Designing a nanobody against a clostridial ParB/Sulfiredoxin domain-containing protein

This site posed a problem of mixed chemistry: loops rich in acidic residues lay alongside helices bearing aromatic, aliphatic and charged side chains, and one binder had to accommodate them all. The target was a ParB/Sulfiredoxin domain-containing protein from Clostridia, possibly a single domain of it. Nothing here was measured; every structure and outcome was a computed prediction.

Target sequence: MELSGLKLSDIHPSQFYISLEKLRQVEKWFRPDDLSHFEPVPVKRLNGRIIFTDGHTRAFAAYRKGLAKIPLVWDEDELDWEAYQLCADACSSRGIHTISDLQDRVVDADVYQHLWNDWCDTLHEILALRRSRPSLYSDYNNNGDES

Starting nanobody: DVQLVESGGGLVQAGGSLRVSCAASGRFFGYNVMGWFRQAPGKEREFVAAIRRGRKTEYYADSVKGRFTISRDSAKNTVYLQMNSLKPEDTAVYYCAAGNADNPGEIFSAEGYDYWGQGTQVTVSS

Predicted starting complex, target first:
């Protein structure tokens, strides 16, 4: 699928805060009428949705200036896609489906660091624990070994 | 929390090559760039090269373009800087860094990086 047809409203967030400090830095250089210096924002198709994998602040800045489209690129890295899916689902559960839904979630840098970083650390820890523990109920043999 | 450990520094003759490595450890995701800065005696720390997670886009200071290559091994969570055609002016302590950069200015600025290694010395003799 060609990226040139995607609008900001077609792309699902994978984080639920915008750092005010980072946004102010983007706004110092961002020019909505000249995107030649705008680094493309990476996106990935996961479970029937196209999500941002990075670049939420730049995408939000563009949204605030009234742009419907921005330069995009497909994410080609081997990232923790389960973690990204969980982050996107967490956005959905909070009513966040597009970049415009982050308007009320622009927060101070300290709040962003603690709330977003803490949440990410917790998710990472939970995933690490789940991945390191065999299922207790995977088959009949588990019952025989424990008894 | 992220810890960055550099290795591979040393003494090399001008025109030679050297590869430095940066291994990230700890439980971590949520940074979008890793890179290298260097600091020569009496000078400010300066940007050398960086690589994006995701797109693997590479960025280079003009002074190293065509001579240095940055690369990333995602399985080892390690970034490499291959330095070829070394010059005496490349002599510096090389620092690995990781952070979240939302624009080109942050990628090239130390202020865009939240995690730093201890540095590894590279000395290029004439």
């Amino acid at each position: 699928m060609e990226l040139s047809g995607l609008k900001l409203s077609d792309i699902h967030p994978s984080q639920f805060y915008i750092s005010l400090e980072k946004l102010r830095q983007v706004e110092k250089w961002f020019r909505p009428d000249d995107l030649s210096h705008f680094e493309p924002v990476p996106v990935k198709r996961l479970n029937g949705r196209i999500i941002f994998t990075d670049g939420h602040t730049r995408a939000f800045a563009a949204y605030r200036k009234g742009l419907a489209k921005i330069p995009l690129v497909w994410d080609e890295d081997e990232l923790d896609w389960e973690a990204y899916q969980l982050c996107a689902d967490a956005c959905s559960s909070r009513g966040i489906h597009t970049i415009s839904d982050l308007q009320d979630r622009v927060v101070d840098a300290d709040v962003y660091q603690h709330l977003w970083n803490d949440w990410c650390d917790t998710l990472h820890e939970i995933l690490a624990l789940r991945r390191s523990r065999p299922s207790l109920y995977s088959d009949y043999n588990n019952n025989g070994d424990e008894s | 929390d992220v810890q960055l450990v550099e290795s591979g520094g040393g003494l090399v003759q001008a025109g030679g090559s050297l590869r430095v490595s940066c291994a990230a450890s700890g439980r971590f995701f949520g940074y979008n760039v890793m890179g290298w800065f260097r600091q020569a005696p009496g000078k400010e720390r300066e940007f050398v090269a960086a690589i994006r997670r995701g797109r693997k886009t590479e960025y280079y200071a003009d002074s190293v373009k065509g001579r240095f290559t940055i690369s990333r091994d995602s399985a080892k969570n390690t970034v490499y800087l291959q330095m070829n055609s070394l010059k005496p002016e490349d002599t510096a302590v090389y620092y690995c860094a990781a952070g979240n950069a939302d624009n080109p200015g942050e990628i090239f600025s130390a202020e865009g990086y939240d995690y730093w290694g201890q540095g590894t010395q590279v000395t290029v003799s004439s």

Numbering runs sequentially along each chain, without an antibody scheme. Every mutation was made in the nanobody, and each variant was built on and compared with the incumbent, the best design up to that point.

Variant 1. Arg27 to Phe changed a CDR1 residue that rested against target His124. The mutation was predicted to compromise affinity. The ring only grazed target Asp80 and His124, suggesting that it fitted this polar spot less well than the flexible arginine.

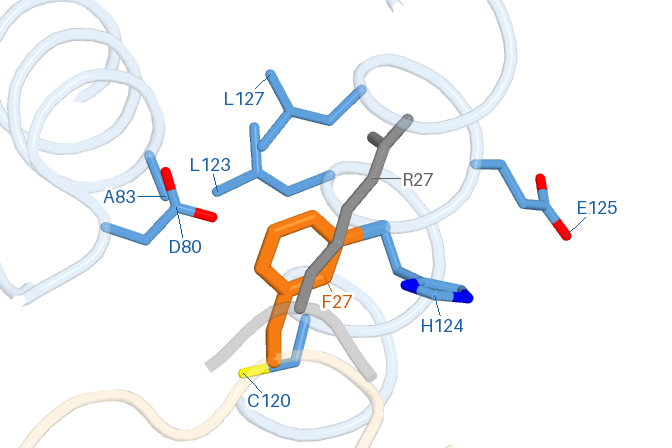
Arg27 to Phe near target Asp80 and His124, with the old binder overlaid on the new pose (old side chain gray, new one orange, target residues blue). Each close-up shows one of several predicted models, with close polar atoms joined by dashes; the description keeps to bonds found in a majority of the models.

Variant 2. Phe29 to His and Asn32 to His in CDR1 came with Arg53 to Tyr in CDR2. The old residues respectively touched target Cys120, hydrogen-bonded to Asp54 and lay against Leu79. Under these mutations, predicted binding was far worse. No reliable complex emerged, so the damage could not be traced to any one change.

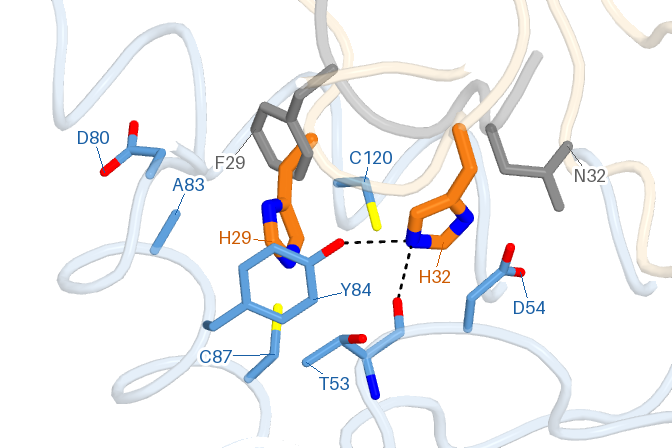
Phe29 to His and Asn32 to His, with target Asp54, Tyr84 and Cys120.

Variant 3. Asn103 to Tyr altered a CDR3 residue that leaned on target Trp29. For this variant, modelled binding improved, and it became the incumbent. The tyrosine reached target Gln25 and Val26 as well as Trp29, so its broad ring probably covered that helix more fully. Binder Arg27 and Asn100 also gained backbone hydrogen bonds with target His124 and Lys22, respectively.

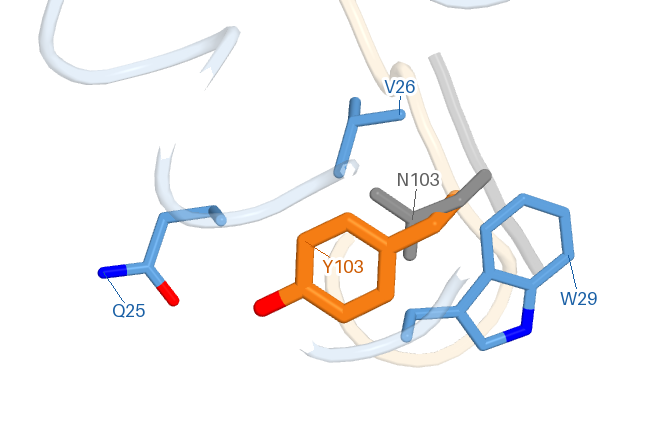
Asn103 to Tyr beside target Gln25, Val26 and Trp29.

Variant 4. Pro104 to Val replaced the next CDR3 residue, which also sat against target Trp29. The mutation severely compromised predicted affinity. Valine merely brushed target Glu39, and binder Asp102 lost its salt bridge to target Lys22. Proline restricts the backbone, and may have held the loop in shape for its neighbours.

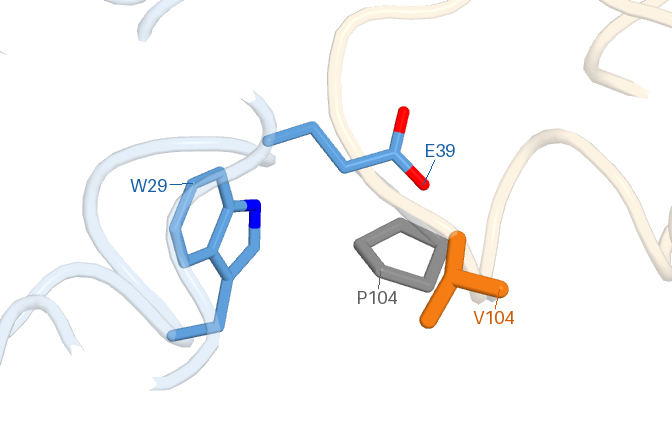
Pro104 to Val, with target Trp29 and Glu39.

Variant 5. Asp102 to Glu lengthened a CDR3 side chain that paired with target Lys22 and touched Val26 and Thr57. Under this mutation, computed binding was worse. Glutamate switched its salt bridge to target Arg58 and approached the like-charged Asp54, while binder Pro104 and Arg27 lost contact with target Trp29 and His124. In this background, the extra length apparently disturbed contacts elsewhere.

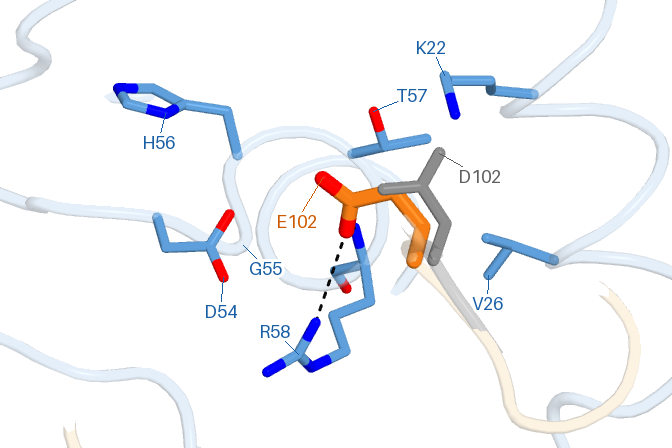
Asp102 to Glu among target Lys22, Asp54, Thr57 and Arg58.

Variant 6. Gly30 to Phe in CDR1 came with Lys56 to Gly and Thr57 to Lys in CDR2. Gly30 had no stable contact, and the other two only skimmed target Asp77 and Glu39. For this variant, predicted binding improved, and all three mutations were carried forward. Phe30 nestled among target Tyr84, Cys87, Trp116, Cys120 and Leu123, whereas neither new CDR2 residue held a contact. Binder Phe28 added packing, and Arg53 gained a salt bridge to target Asp75. Filling a hydrophobic pocket was the likeliest explanation, though this variant did not separate the three changes.

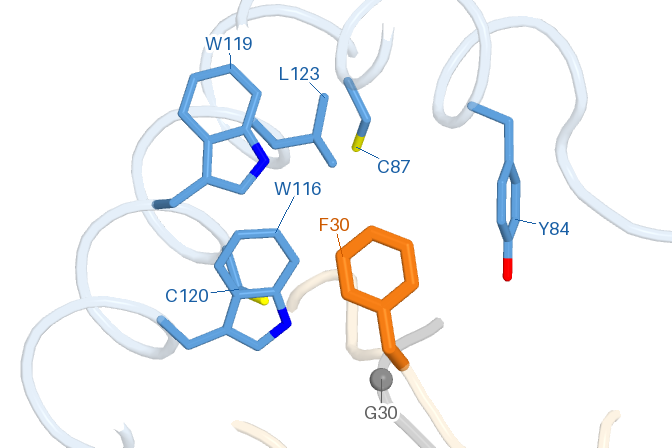
Gly30 to Phe, with target Tyr84, Cys87, Trp116, Cys120 and Leu123.

Variant 7. Glu106 to Tyr replaced a CDR3 residue that formed a salt bridge with target Lys22. The mutation was predicted to compromise affinity severely. The nanobody could no longer be placed with confidence, plausibly because a bulky neutral ring could not replace the charge pair.

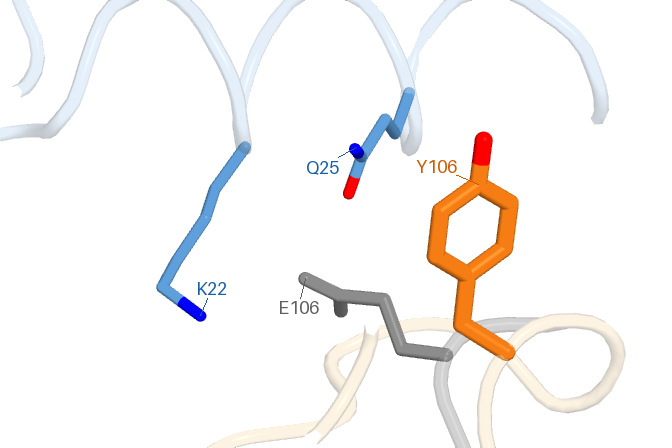
Glu106 to Tyr near target Lys22 and Gln25.

Variant 8. Arg53 to Lys was combined with Ala101 to Gln and Pro104 to Val in CDR3. Arg53 had hydrogen-bonded to target Thr53, paired with Asp75 and Asp77, and touched Leu79; Ala101 had grazed target Arg58, and Pro104 had met target Trp29. Under these mutations, modelled binding was much worse, with no dependable pose. Lysine cannot reproduce arginine's spread of hydrogen bonds, but the valine had already been damaging alone.

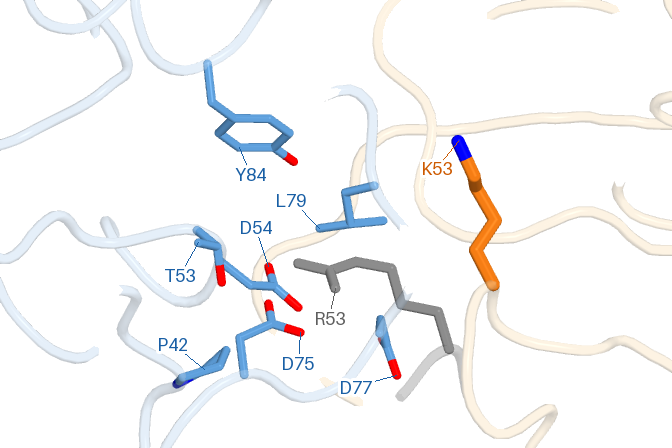
Arg53 to Lys, with target Thr53, Asp75, Asp77 and Leu79.

Variant 9. Phe28 to Thr in CDR1 accompanied Tyr103 to Gly and Pro104 to Val. Phe28 had lain against target Asp80, Ala83 and Leu123, and the other two against the helix bearing target Trp29. For this variant, predicted binding deteriorated. The new residues made little or no contact, and the nanobody shifted, losing its salt bridges to target Lys22. Binder Phe29 picked up target Ala83, Tyr84 and Cys120, which may have cushioned the loss.

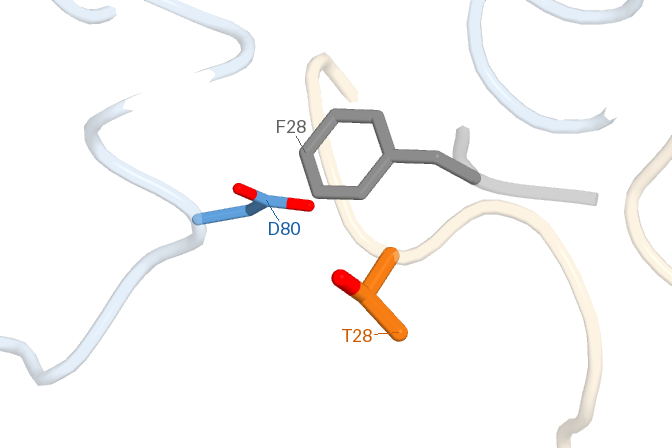
Phe28 to Thr near target Asp80, with the old binder overlaid on the new pose.

Variant 10. Glu106 to Asp shortened one of the acids paired with target Lys22. The mutation was predicted to spare affinity, and the incumbent stayed. Aspartate kept the salt bridge, and binder Tyr103 gained a hydrogen bond to target Gln25. Together with variant 7, this suggested that charge mattered more here than length.

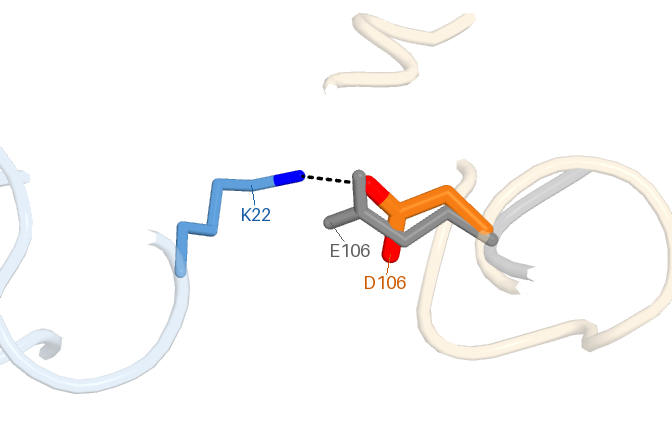
Glu106 to Asp beside target Lys22.

Variant 11. Phe28 to Ala, Phe30 to Trp and Pro104 to Ile changed residues that contacted, respectively, the target's Ala83 patch, its Trp116 pocket and Trp29. Under these mutations, computed binding was far worse, and no trustworthy pose was found. Tryptophan may have been too large, but losing the Phe28 ring or the proline could equally have been responsible.

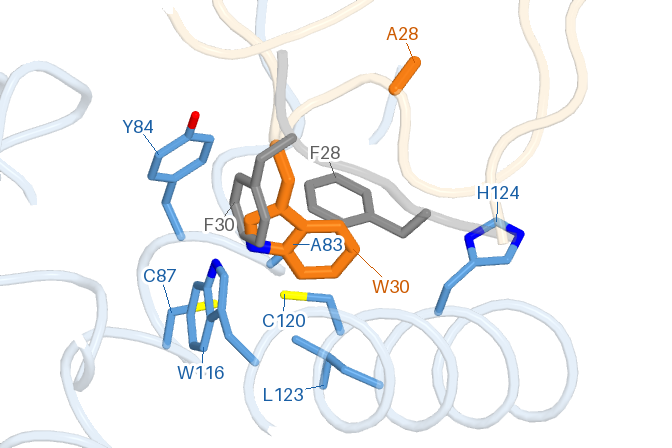
Phe30 to Trp and Phe28 to Ala, with target Ala83, Tyr84, Trp116 and Leu123.

Variant 12. Tyr103 to Arg replaced the ring lying across target Gln25, Val26 and Trp29. For this variant, predicted binding deteriorated sharply, leaving no reliable complex to inspect. A flexible cation was probably a poor substitute for a flat ring on this partly hydrophobic surface.

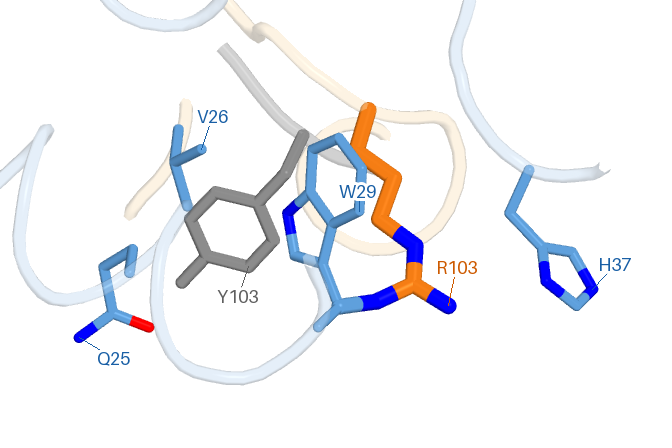
Tyr103 to Arg, with target Gln25, Val26, Trp29 and His37.

Variant 13. Phe30 to Ile changed only the residue in the pocket around target Tyr84 and Trp116. The mutation greatly compromised modelled affinity. Isoleucine made no lasting contact, so hydrophobicity alone seemed insufficient: the shorter, branched side chain probably lacked the ring's reach and shape. This supported Phe30 as a contributor in variant 6.

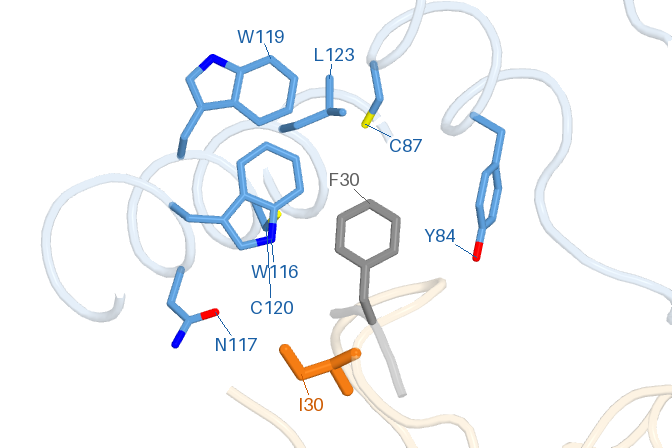
Phe30 to Ile, with target Tyr84, Cys87, Trp116 and Cys120.

Variant 14. Phe30 to Leu came with Arg52 to Lys and Arg53 to His in CDR2. Phe30 had filled the pocket, Arg52 had paired with target Glu39, and Arg53 with target Asp75 and Asp77. Under these mutations, predicted binding was much worse. With no credible pose, poorer pocket filling and weakened charge pairing both remained possible causes.

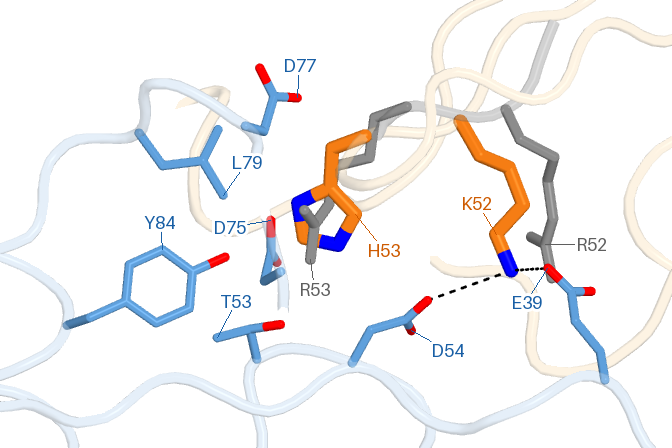
Arg53 to His and Arg52 to Lys near target Glu39, Asp75 and Asp77.

Variant 15. Gly26 to Phe added a side chain where CDR1 only brushed target His124. For this variant, computed binding deteriorated steeply. The new ring settled against His124, but binder Arg27 lost both that contact and its salt bridge to target Asp121. The ring appeared to displace a more useful neighbour, and the loop may also have needed glycine's flexibility.

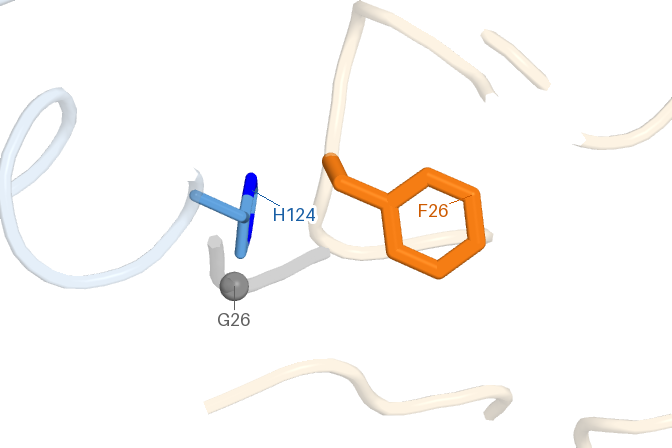
Gly26 to Phe beside target His124, with the old binder overlaid on the new pose.

Variant 16. Gly54 to Val changed a CDR2 residue whose backbone hydrogen-bonded to target Asp77. The mutation was predicted to boost affinity, and this variant became the incumbent. Valine rested against target Pro42, while binder Arg53 gained packing against target Asp77. A small nonpolar contact apparently outweighed the original hydrogen bond.

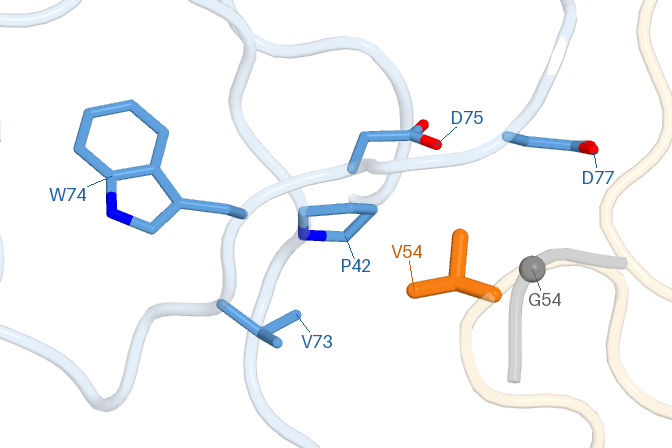
Gly54 to Val, with target Pro42, Val73 and Asp77.

Variant 17. Phe28 to Leu, Asn32 to Gly and Arg52 to Lys were made together. Phe28 had touched target Asp80, Ala83, Tyr84 and Leu123, Asn32 had hydrogen-bonded to target Asp54, and Arg52 had paired with target Glu39. Under these mutations, modelled binding was far worse. The pose moved, Leu28 had no persistent contact and Gly32 scarcely reached Asp54. Lys52 kept its salt bridge, which pointed tentatively to the CDR1 changes.

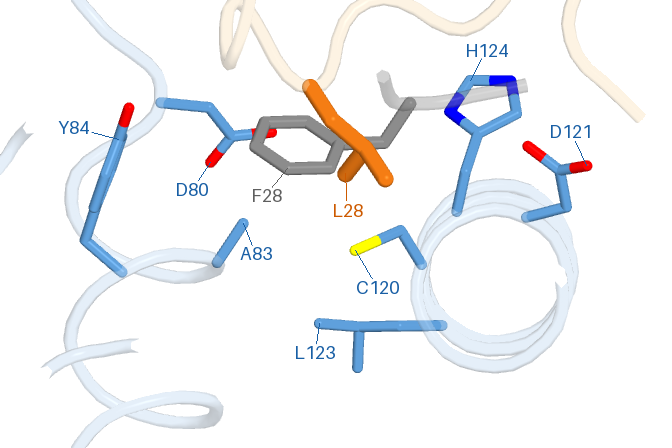
Phe28 to Leu, with target Asp80, Ala83, Tyr84 and Leu123.

Variant 18. Asp102 to Glu was tried on the newer incumbent, where aspartate paired with target Lys22, touched Val26 and Thr57, and made a backbone hydrogen bond to Arg58. For this variant, predicted binding persisted essentially unchanged, and the incumbent stayed. Glutamate again paired with target Arg58 near Asp54, but now also lay against Lys22 and Gly55. Unlike in variant 5, no contacts were lost elsewhere, perhaps explaining the milder result.

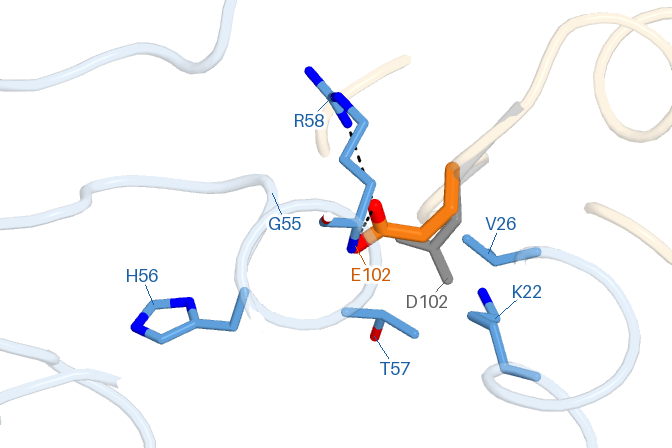
Asp102 to Glu among target Lys22, Val26, Gly55, Thr57 and Arg58.

The best design overall was variant 16, which carried Gly30 to Phe, Gly54 to Val, Lys56 to Gly, Thr57 to Lys and Asn103 to Tyr. Its interface was confidently modelled, and its predicted binding was far better than the starting nanobody's.

Final sequence: DVQLVESGGGLVQAGGSLRVSCAASGRFFFYNVMGWFRQAPGKEREFVAAIRRVRGKEYYADSVKGRFTISRDSAKNTVYLQMNSLKPEDTAVYYCAAGNADYPGEIFSAEGYDYWGQGTQVTVSS

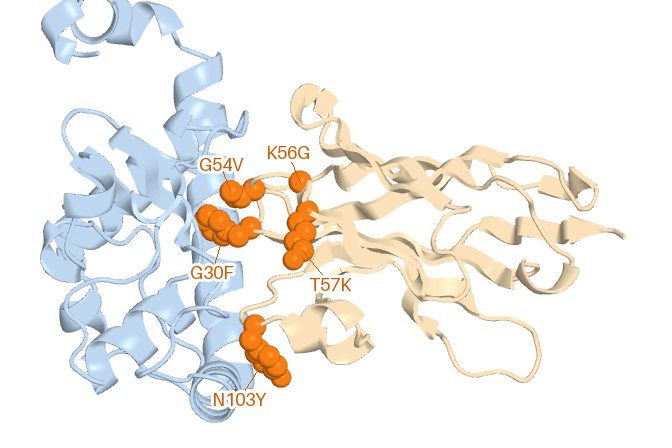
The final complex, with the target pale blue, the binder pale orange and side chains that differ from the start as orange spheres.

The predictions favored a binder that set aromatic rings against the target's helices: Phe30 in the pocket around Tyr84 and Trp116, Tyr103 on Trp29 and probably Phe28 beside Ala83, although that position was never changed alone. They also favored proline at 104 and a compact nonpolar valine at 54, against target Pro42.

Around those contacts, the preferred designs matched charges, with Arg27 facing target Asp121, Arg52 facing Glu39, and Arg53 and framework Arg72 facing the acidic loop around Asp77. Binder Asp102 and either acid at 106 met target Lys22, while Asn32 hydrogen-bonded to target Asp54. The predictions argued against phenylalanine at 26 or 27, isoleucine at 30, arginine at 103, valine at 104 and tyrosine at 106, and gave no reason to lengthen Asp102.